# A minibinder against a nuclear transport factor 2 family protein

The target was a nuclear transport factor 2 family protein from Lactobacillales.

Target sequence: MTEQLLEKHFRQVNRAMVDQDIDTLEVLLDKEMSLIHMTGYVQPKAEWLADIASGQMSYFSSTHEKVENVKIEGNRAKMTSYDLVEASIWGSTRHTWRLKMDVHFEKKDGDWKIVKQIASTF

Starting binder sequence: NKEIIFEKGDVIYRLFLSEDPDRDAVELQYGDLLLVAKIVKDENGEKKIAAFSSKSLEDFSEKEKELFEEAVKLAKKIKEEFQ

The predicted pose of the binder on its target:
């Protein structure tokens, strides 16, 4: 039940980023959320959402492969998600990124929020 | 907005120059490696490198590490070198 809810939550984030749905992203992501890129660059939520809104990060599709290593401890949770994401990053060549995402959640006011996303490849 | 494309050996370079200097970026493509880099400012106003790669850094070959360093240097100098 809760594992499926967390997986659904992250899939909603990926759908929202493809749809450029900033309002949904604001709700699903904690205000202090950061996205840690494969290079170690820590991108704040506000910068990531601005890049999506401006088209500097354009997401064309997201194909969900699987989730594993789900751990839930009280109001904190984490999981690993495997997704194929087609994107153009800062105007770059459109490329399908094989993303292994470590996703961290906190439950706040009865709702799960993503507080951190850590990207690597598979 | 302006895009400069050139090749050097087996590497394809794409430089994106924008009227907004905060949107300049550089892309290097080499085999299955795609690198994208730009300058961003942190909360203290200090410039740092933001970068994406199609591979994790620990999986880079020596050549790919050299290309990453080159992408960083180009991102720092893009307006100075190509205006």
């Amino acid at each position: 039940m809760t594992e499926q809810l967390l997986e659904k939550h992250f899939r909603q984030v990926n759908r929202a980023m493809v749809d450029q749905d900033i309002d949904t992203l604001e709700v699903l992501l904690d205000k202090e959320m950061s996205l840690i890129h494969m290079t170690g660059y820590v991108q704040p939520k506000a910068e990531w959402l601005a890049d999506i809104a401006s088209g500097q990060m354009s997401y064309f599709s997201s194909t969900h492969e699987k989730v594993e290593n789900v751990k839930i401890e009280g109001n904190r949770a984490k999981m690993t998600s495997y997704d194929l994401v087609e994107a153009s990053i800062w105007g770059s060549t459109r490329h399908t990124w094989r993303l292994k995402m470590d996703v961290h959640f906190e439950k706040k006011d009865g709702d799960w929020k993503i507080v951190k996303q850590i990207a690597s490849t598979f | 907005n302006k895009e400069i494309i050139f090749e050097k050996g087996d590497v394809i370079y794409r430089l994106f120059l924008s009227e907004d200097p905060d949107r300049d970026a550089v892309e290097l493509q080499y085999g299955d490696l795609l690198l994208v880099a730009k300058i961003v400012k942190d909360e203290n106003g200090e410039k740092k490198i933001a970068a994406f790669s199609s591979k994790s850094l620990e999986d880079f070959s020596e050549k790919e590490k050299e290309l990453f360093e080159e992408a960083v240097k180009l991102a720092k100098k893009i307006k100075e070198e190509f205006q």

All structures and binding outcomes here were computed, and none was measured.

## The binder's sheet

The first candidate was Val36Thr/Val40Thr/Phe52Glu. The binder's Val36 had touched target Trp90 and Ser92, Val40 had touched Tyr41, and Phe52 had lain against His37, Met57, Ile89, Trp90 and Trp97. These substitutions seemed to leave predicted affinity far lower, so the starting design remained the reference, the best so far. No reliable pose emerged. Burying a carboxylate among hydrophobic side chains was a plausible cause, though the threonines may have contributed.

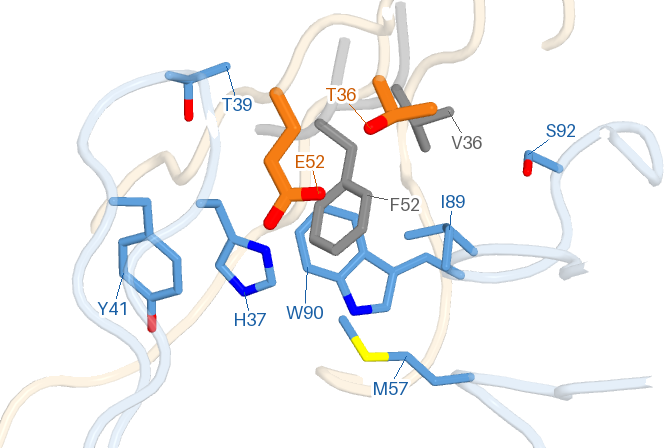
Phe52Glu and Val36Thr laid onto the earlier pose near target Ile89 and Trp90, with old side chains gray, new ones orange and target residues blue. Only one of the repeated predictions is pictured each time, with dashes for its possible hydrogen bonds; the text follows the consensus of the predictions, so the two can differ.

In Glu27Trp/Lys48Phe, the binder's Glu27 had touched target Ser92 and hydrogen-bonded to Thr93, while Lys48 had rested on Tyr41. Carrying both aromatics, the binder was predicted to be much weaker than the reference. Phe48 still met Tyr41, but Trp27 reached only Ser92, and binder Arg14 also lost its bond to Thr93. Stripping that threonine of polar partners may have been costly.

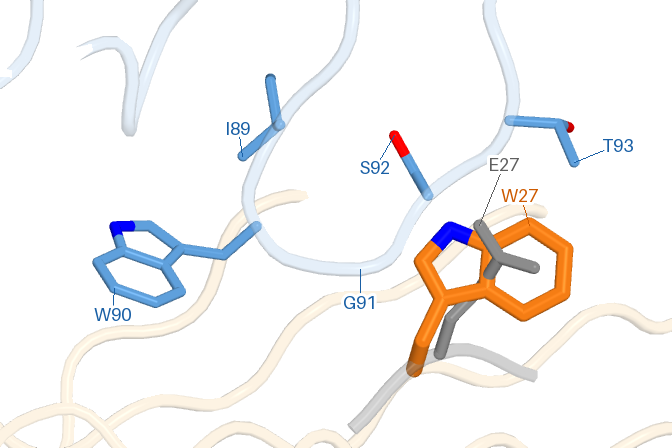
Glu27Trp beside target Ser92 and Thr93.

## Around the target's tryptophans and Thr39

Lys38Met/Ser54Asn changed binder residues that had touched target Trp90 and His95, respectively. The short version: likely worse binding. Met38 kept Trp90, Asn54 added Trp97, and binder Arg23 traded target Gln56 for salt bridges with Glu47 and Asp51. The contacts did not readily explain the decline.

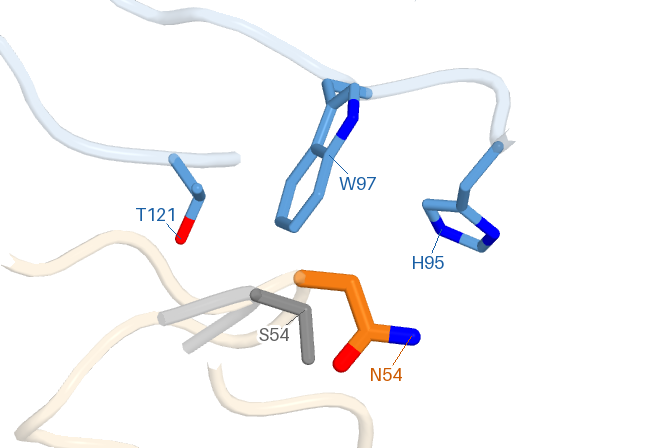
Ser54Asn with target His95, Trp97 and Thr121.

Phe68Leu shortened a binder helix residue that had leaned on target Thr39. So edited, the binder was expected to bind about as strongly, and the reference stood. Leu68 made no lasting target contact, suggesting that the ring had added little.

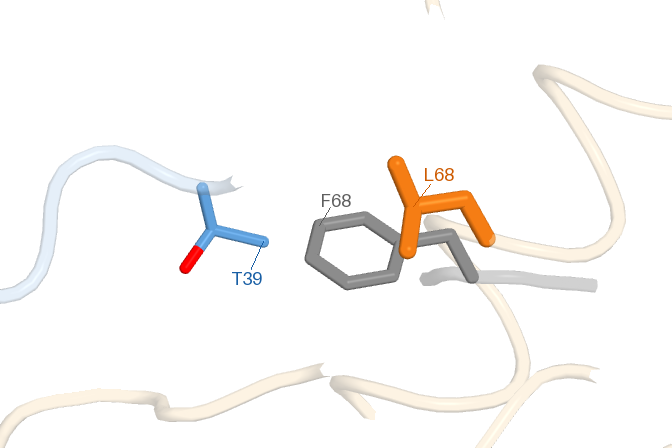
Phe68Leu near target Thr39.

Ser54Phe revisited the binder's loop serine beside target His95. This substitution improved predicted affinity, and the candidate became the reference. Phe54 lay against both His95 and Trp97, and its backbone hydrogen-bonded to Thr121. The larger ring probably covered this aromatic patch better than serine had.

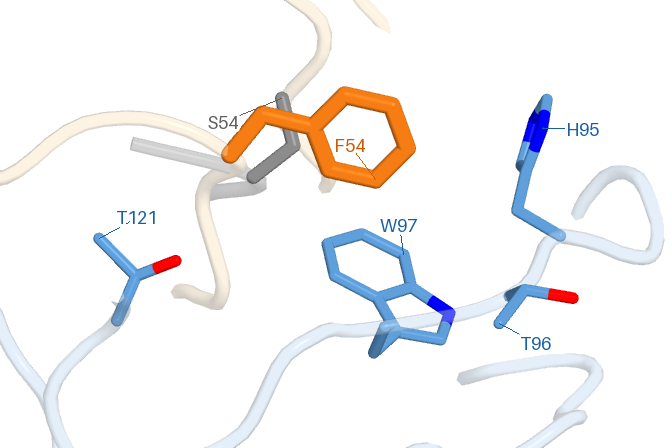
Ser54Phe among target His95, Trp97 and Thr121.

Next came Ala50Gly/Phe52Val. Binder Ala50 had touched target His37, Tyr41 and Trp90, and Phe52 had occupied the hydrophobic patch around Ile89, Trp90 and Trp97. The pair appeared to raise modelled affinity, and both were carried forward. Gly50 only grazed the target, while Val52 kept the phenylalanine's partners except Met57. Binder Lys38 gained a hydrogen bond to Gln56, and Lys48 a salt bridge to Glu47. Less bulk may have let the sheet settle more favorably.

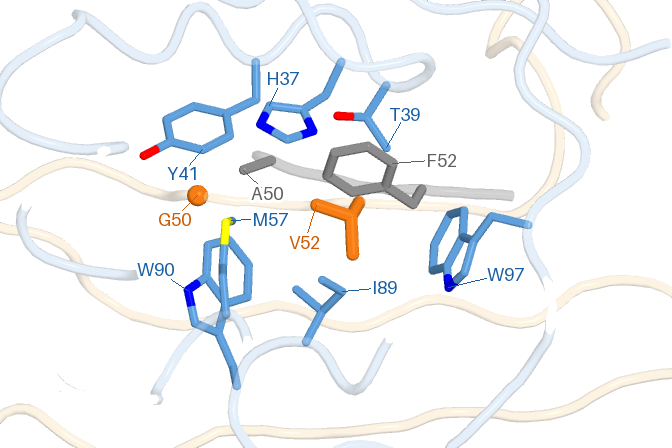
Phe52Val and Ala50Gly facing target His37, Tyr41, Trp90 and Trp97.

Ser53Asp/Lys55Val replaced binder residues with only glancing contacts, Ser53 to target Met38, Thr39 and Trp97, and Lys55 to Met38. Carrying them, the candidate was probably a far weaker binder than the reference. It could not be placed on the target with confidence. Aspartate may have been poorly solvated there, or valine may have strained the loop.

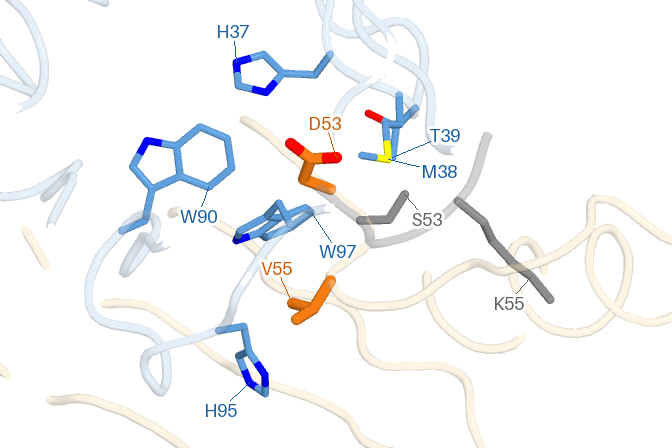
Ser53Asp and Lys55Val near target Met38, Thr39 and Trp97.

## The acidic helix and the neighboring patch

In Val40Ala/Lys48Met, binder Val40 had touched target Tyr41, and Lys48 had paired with Glu47 on the target's helix. The likely result, in short, was much worse binding. Ala40 scarcely reached Tyr41 or Glu47, Met48 lay on Tyr41 with no charge to offer, and binder Lys38 lost its bond to Gln56. Losing both packing and the ion pair could account for this.

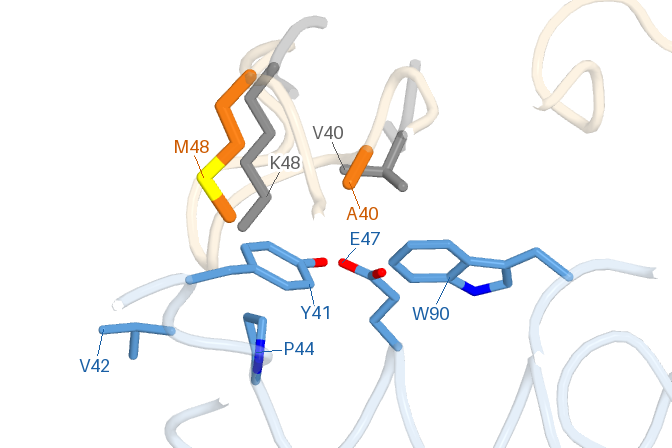
Lys48Met and Val40Ala near target Tyr41 and Glu47.

Ala51Val/Val52Ala followed. Binder Ala51 had touched target Thr39 and bonded to it through the backbone, while Val52 had met His37, Ile89, Trp90 and Trp97. With this swap, the binder was predicted to bind less strongly. Val51 preserved the Thr39 contacts, but Ala52 reached only Trp90, and binder Lys48 lost its salt bridge. Alanine was probably too small for the patch, though it was not tested alone.

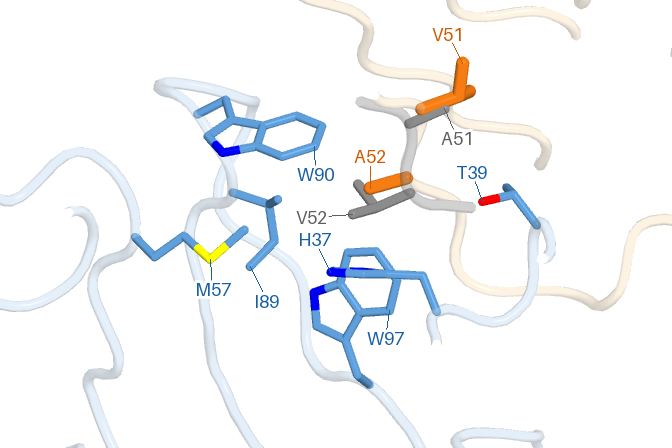
Val52Ala and Ala51Val with target Thr39, Ile89, Trp90 and Trp97.

Val40Arg/Phe54Asn/Ser56Leu altered binder Val40, against target Tyr41; Phe54, against His95 and Trp97; and Ser56, which had brushed Met38, Ala119 and Ser120. The combination strengthened predicted binding and became the reference. Arg40 formed salt bridges with Glu47 and Asp51, Leu56 packed against Met38 and Ser120, and Asn54 kept only Trp97. Charge pairing and added hydrophobic contact may have outweighed the lost ring, but no substitution could be credited individually.

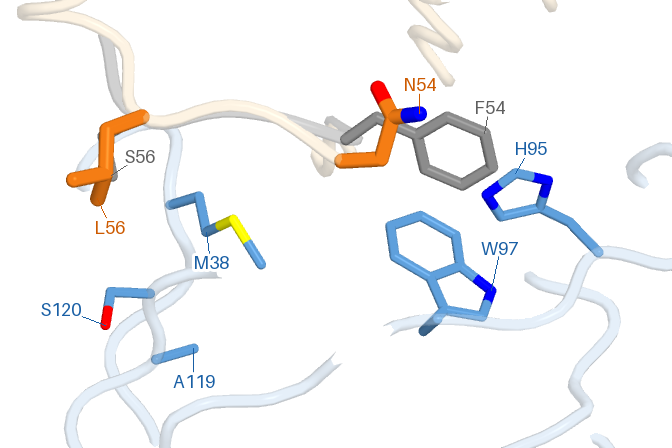
Phe54Asn and Ser56Leu near target Met38, Trp97 and Ser120.

## The target's Trp90–Trp97 stretch and the rim

Leu34Phe enlarged a binder residue lying on target His95 and Trp97. It seemed to leave predicted affinity about where it was, and was not kept. Phe34 had the same partners, so leucine apparently covered them adequately.

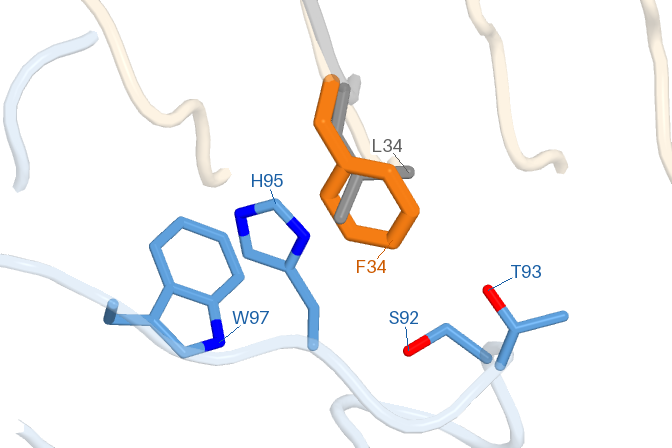
Leu34Phe against target His95 and Trp97.

Phe16Ile removed a binder ring that had rested on target Gly91 and Ser92. Carrying isoleucine, the binder was probably little different from the reference, which stayed. Ile16 touched only Gly91, implying that the Ser92 contact was dispensable.

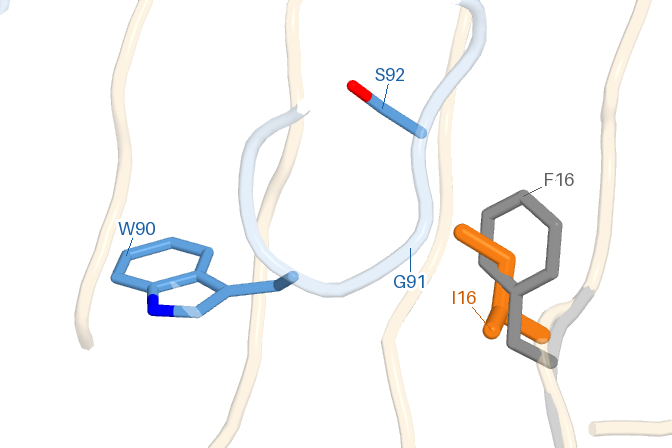
Phe16Ile beside target Gly91 and Ser92.

In Val36Ala/Gly50Ala/Leu56Trp, binder Val36 had touched target Trp90 and Ser92, Gly50 had skimmed Tyr41 and Trp90, and Leu56 had met Met38 and Ser120. In brief, binding was likely worse. Ala36 lost Ser92, Ala50 met Tyr41 and Trp90 more fully, and Trp56 found no new partners, while binder Val52 lost Trp97. The redistributed bulk may have unsettled the central packing.

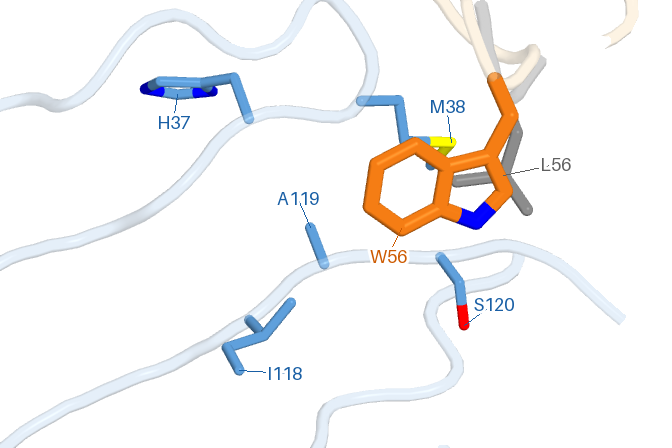
Leu56Trp near target Met38, Ala119 and Ser120.

Asn1Met/Leu34Phe/Gly50Ala combined changes at the binder's free N-terminus, at Leu34 on target His95 and Trp97, and at Gly50 near Tyr41 and Trp90. With these, the binder was expected to bind about as well, leaving the reference in place. Met1 grazed Gly91, Phe34 kept leucine's partners, and Ala50 packed against Tyr41 and Trp90. Alanine thus looked tolerable at position 50, shifting suspicion for the previous decline toward Val36Ala or Leu56Trp.

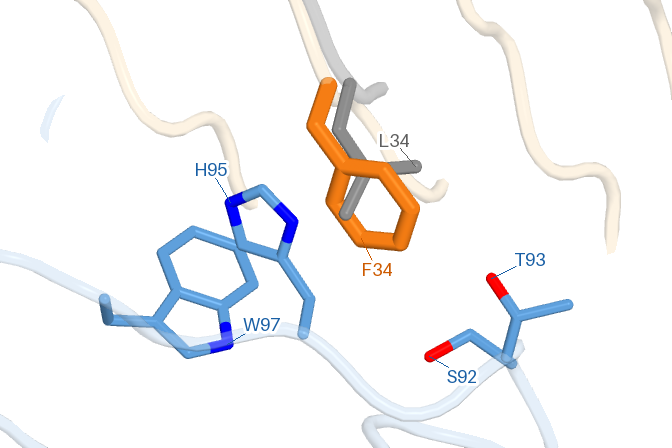
Leu34Phe with target Thr93, His95 and Trp97.

Glu27Gln neutralized the binder glutamate that had touched target Ser92 and bonded to Thr93. This left modelled affinity essentially as it was, and was not adopted. Gln27 lost Ser92 but retained the hydrogen bonds to Thr93, which evidently needed no charge.

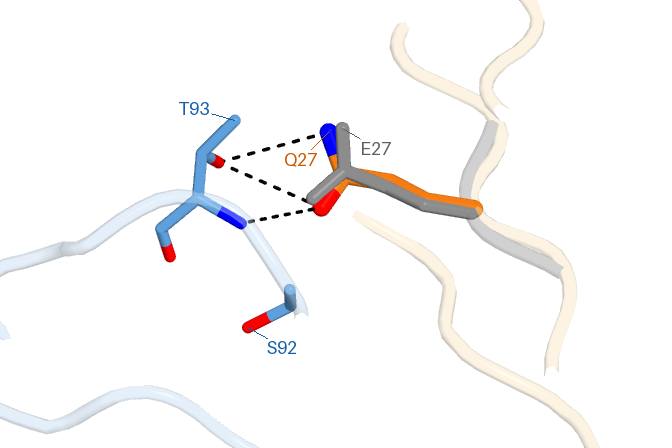
Glu27Gln beside target Ser92 and Thr93.

In Arg23Leu/Lys79Tyr, binder Arg23 had touched target Gln56 and bonded to the backbone of target Ser54, while Lys79 had made no persistent contact. Predicted affinity appeared about unchanged, and the reference held. Leu23 kept Gln56 without the hydrogen bond, and Tyr79 stayed off the target, suggesting that neither original side chain was critical.

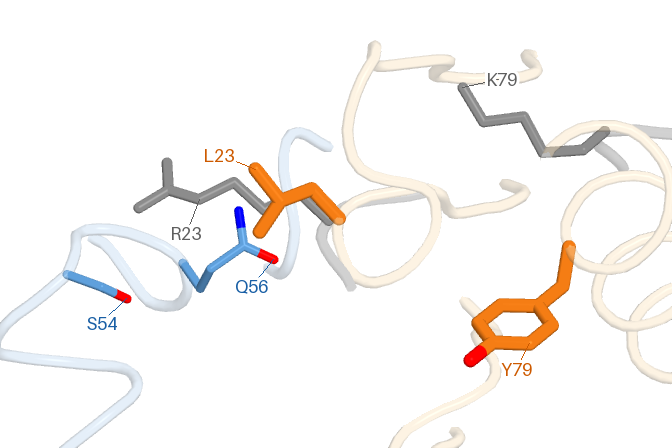
Arg23Leu and Lys79Tyr, shown with target Ser54 and Gln56.

## What the target favors

The best design carried Val40Arg/Ala50Gly/Phe52Val/Ser54Asn/Ser56Leu relative to the start. It was predicted to bind far better, with a confidently modelled interface.

Final binder sequence: NKEIIFEKGDVIYRLFLSEDPDRDAVELQYGDLLLVAKIRKDENGEKKIGAVSNKLLEDFSEKEKELFEEAVKLAKKIKEEFQ

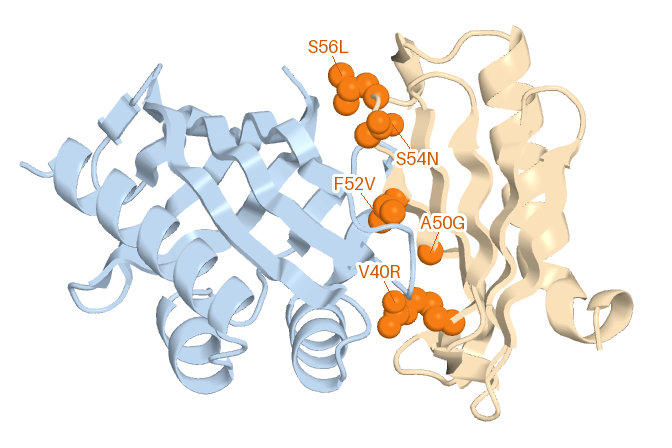
The whole final complex, with the target pale blue, the binder pale orange and side chains differing from the start as orange spheres.

The predictions favored a hydrophobic center on the binder: valine at 52 against target His37, Ile89, Trp90 and Trp97, supported by Val36 and by leucine or phenylalanine at 34, with glycine or alanine at 50. Around it, they favored binder Arg40 and Lys48 facing the target's acidic helix, Lys38 by Trp90 and Gln56, Leu56 on Met38, and glutamate or glutamine at 27 bonding to Thr93. Binder Ala51 and Leu57 supplied backbone bonds to target Thr39 and Met38. Phenylalanine at 54 helped alone, whereas asparagine there appeared in both a weaker and a stronger predicted binder. Positions 16, 23 and 68 tolerated the replacements tried.

The predictions argued against glutamate or alanine at 52, tryptophan at 27 or 56, hydrophobic replacements for Lys38 or Lys48, threonine or alanine at 36 or 40, and Ser53Asp/Lys55Val. Each warning came from substitutions made together, so the individual culprits remained uncertain.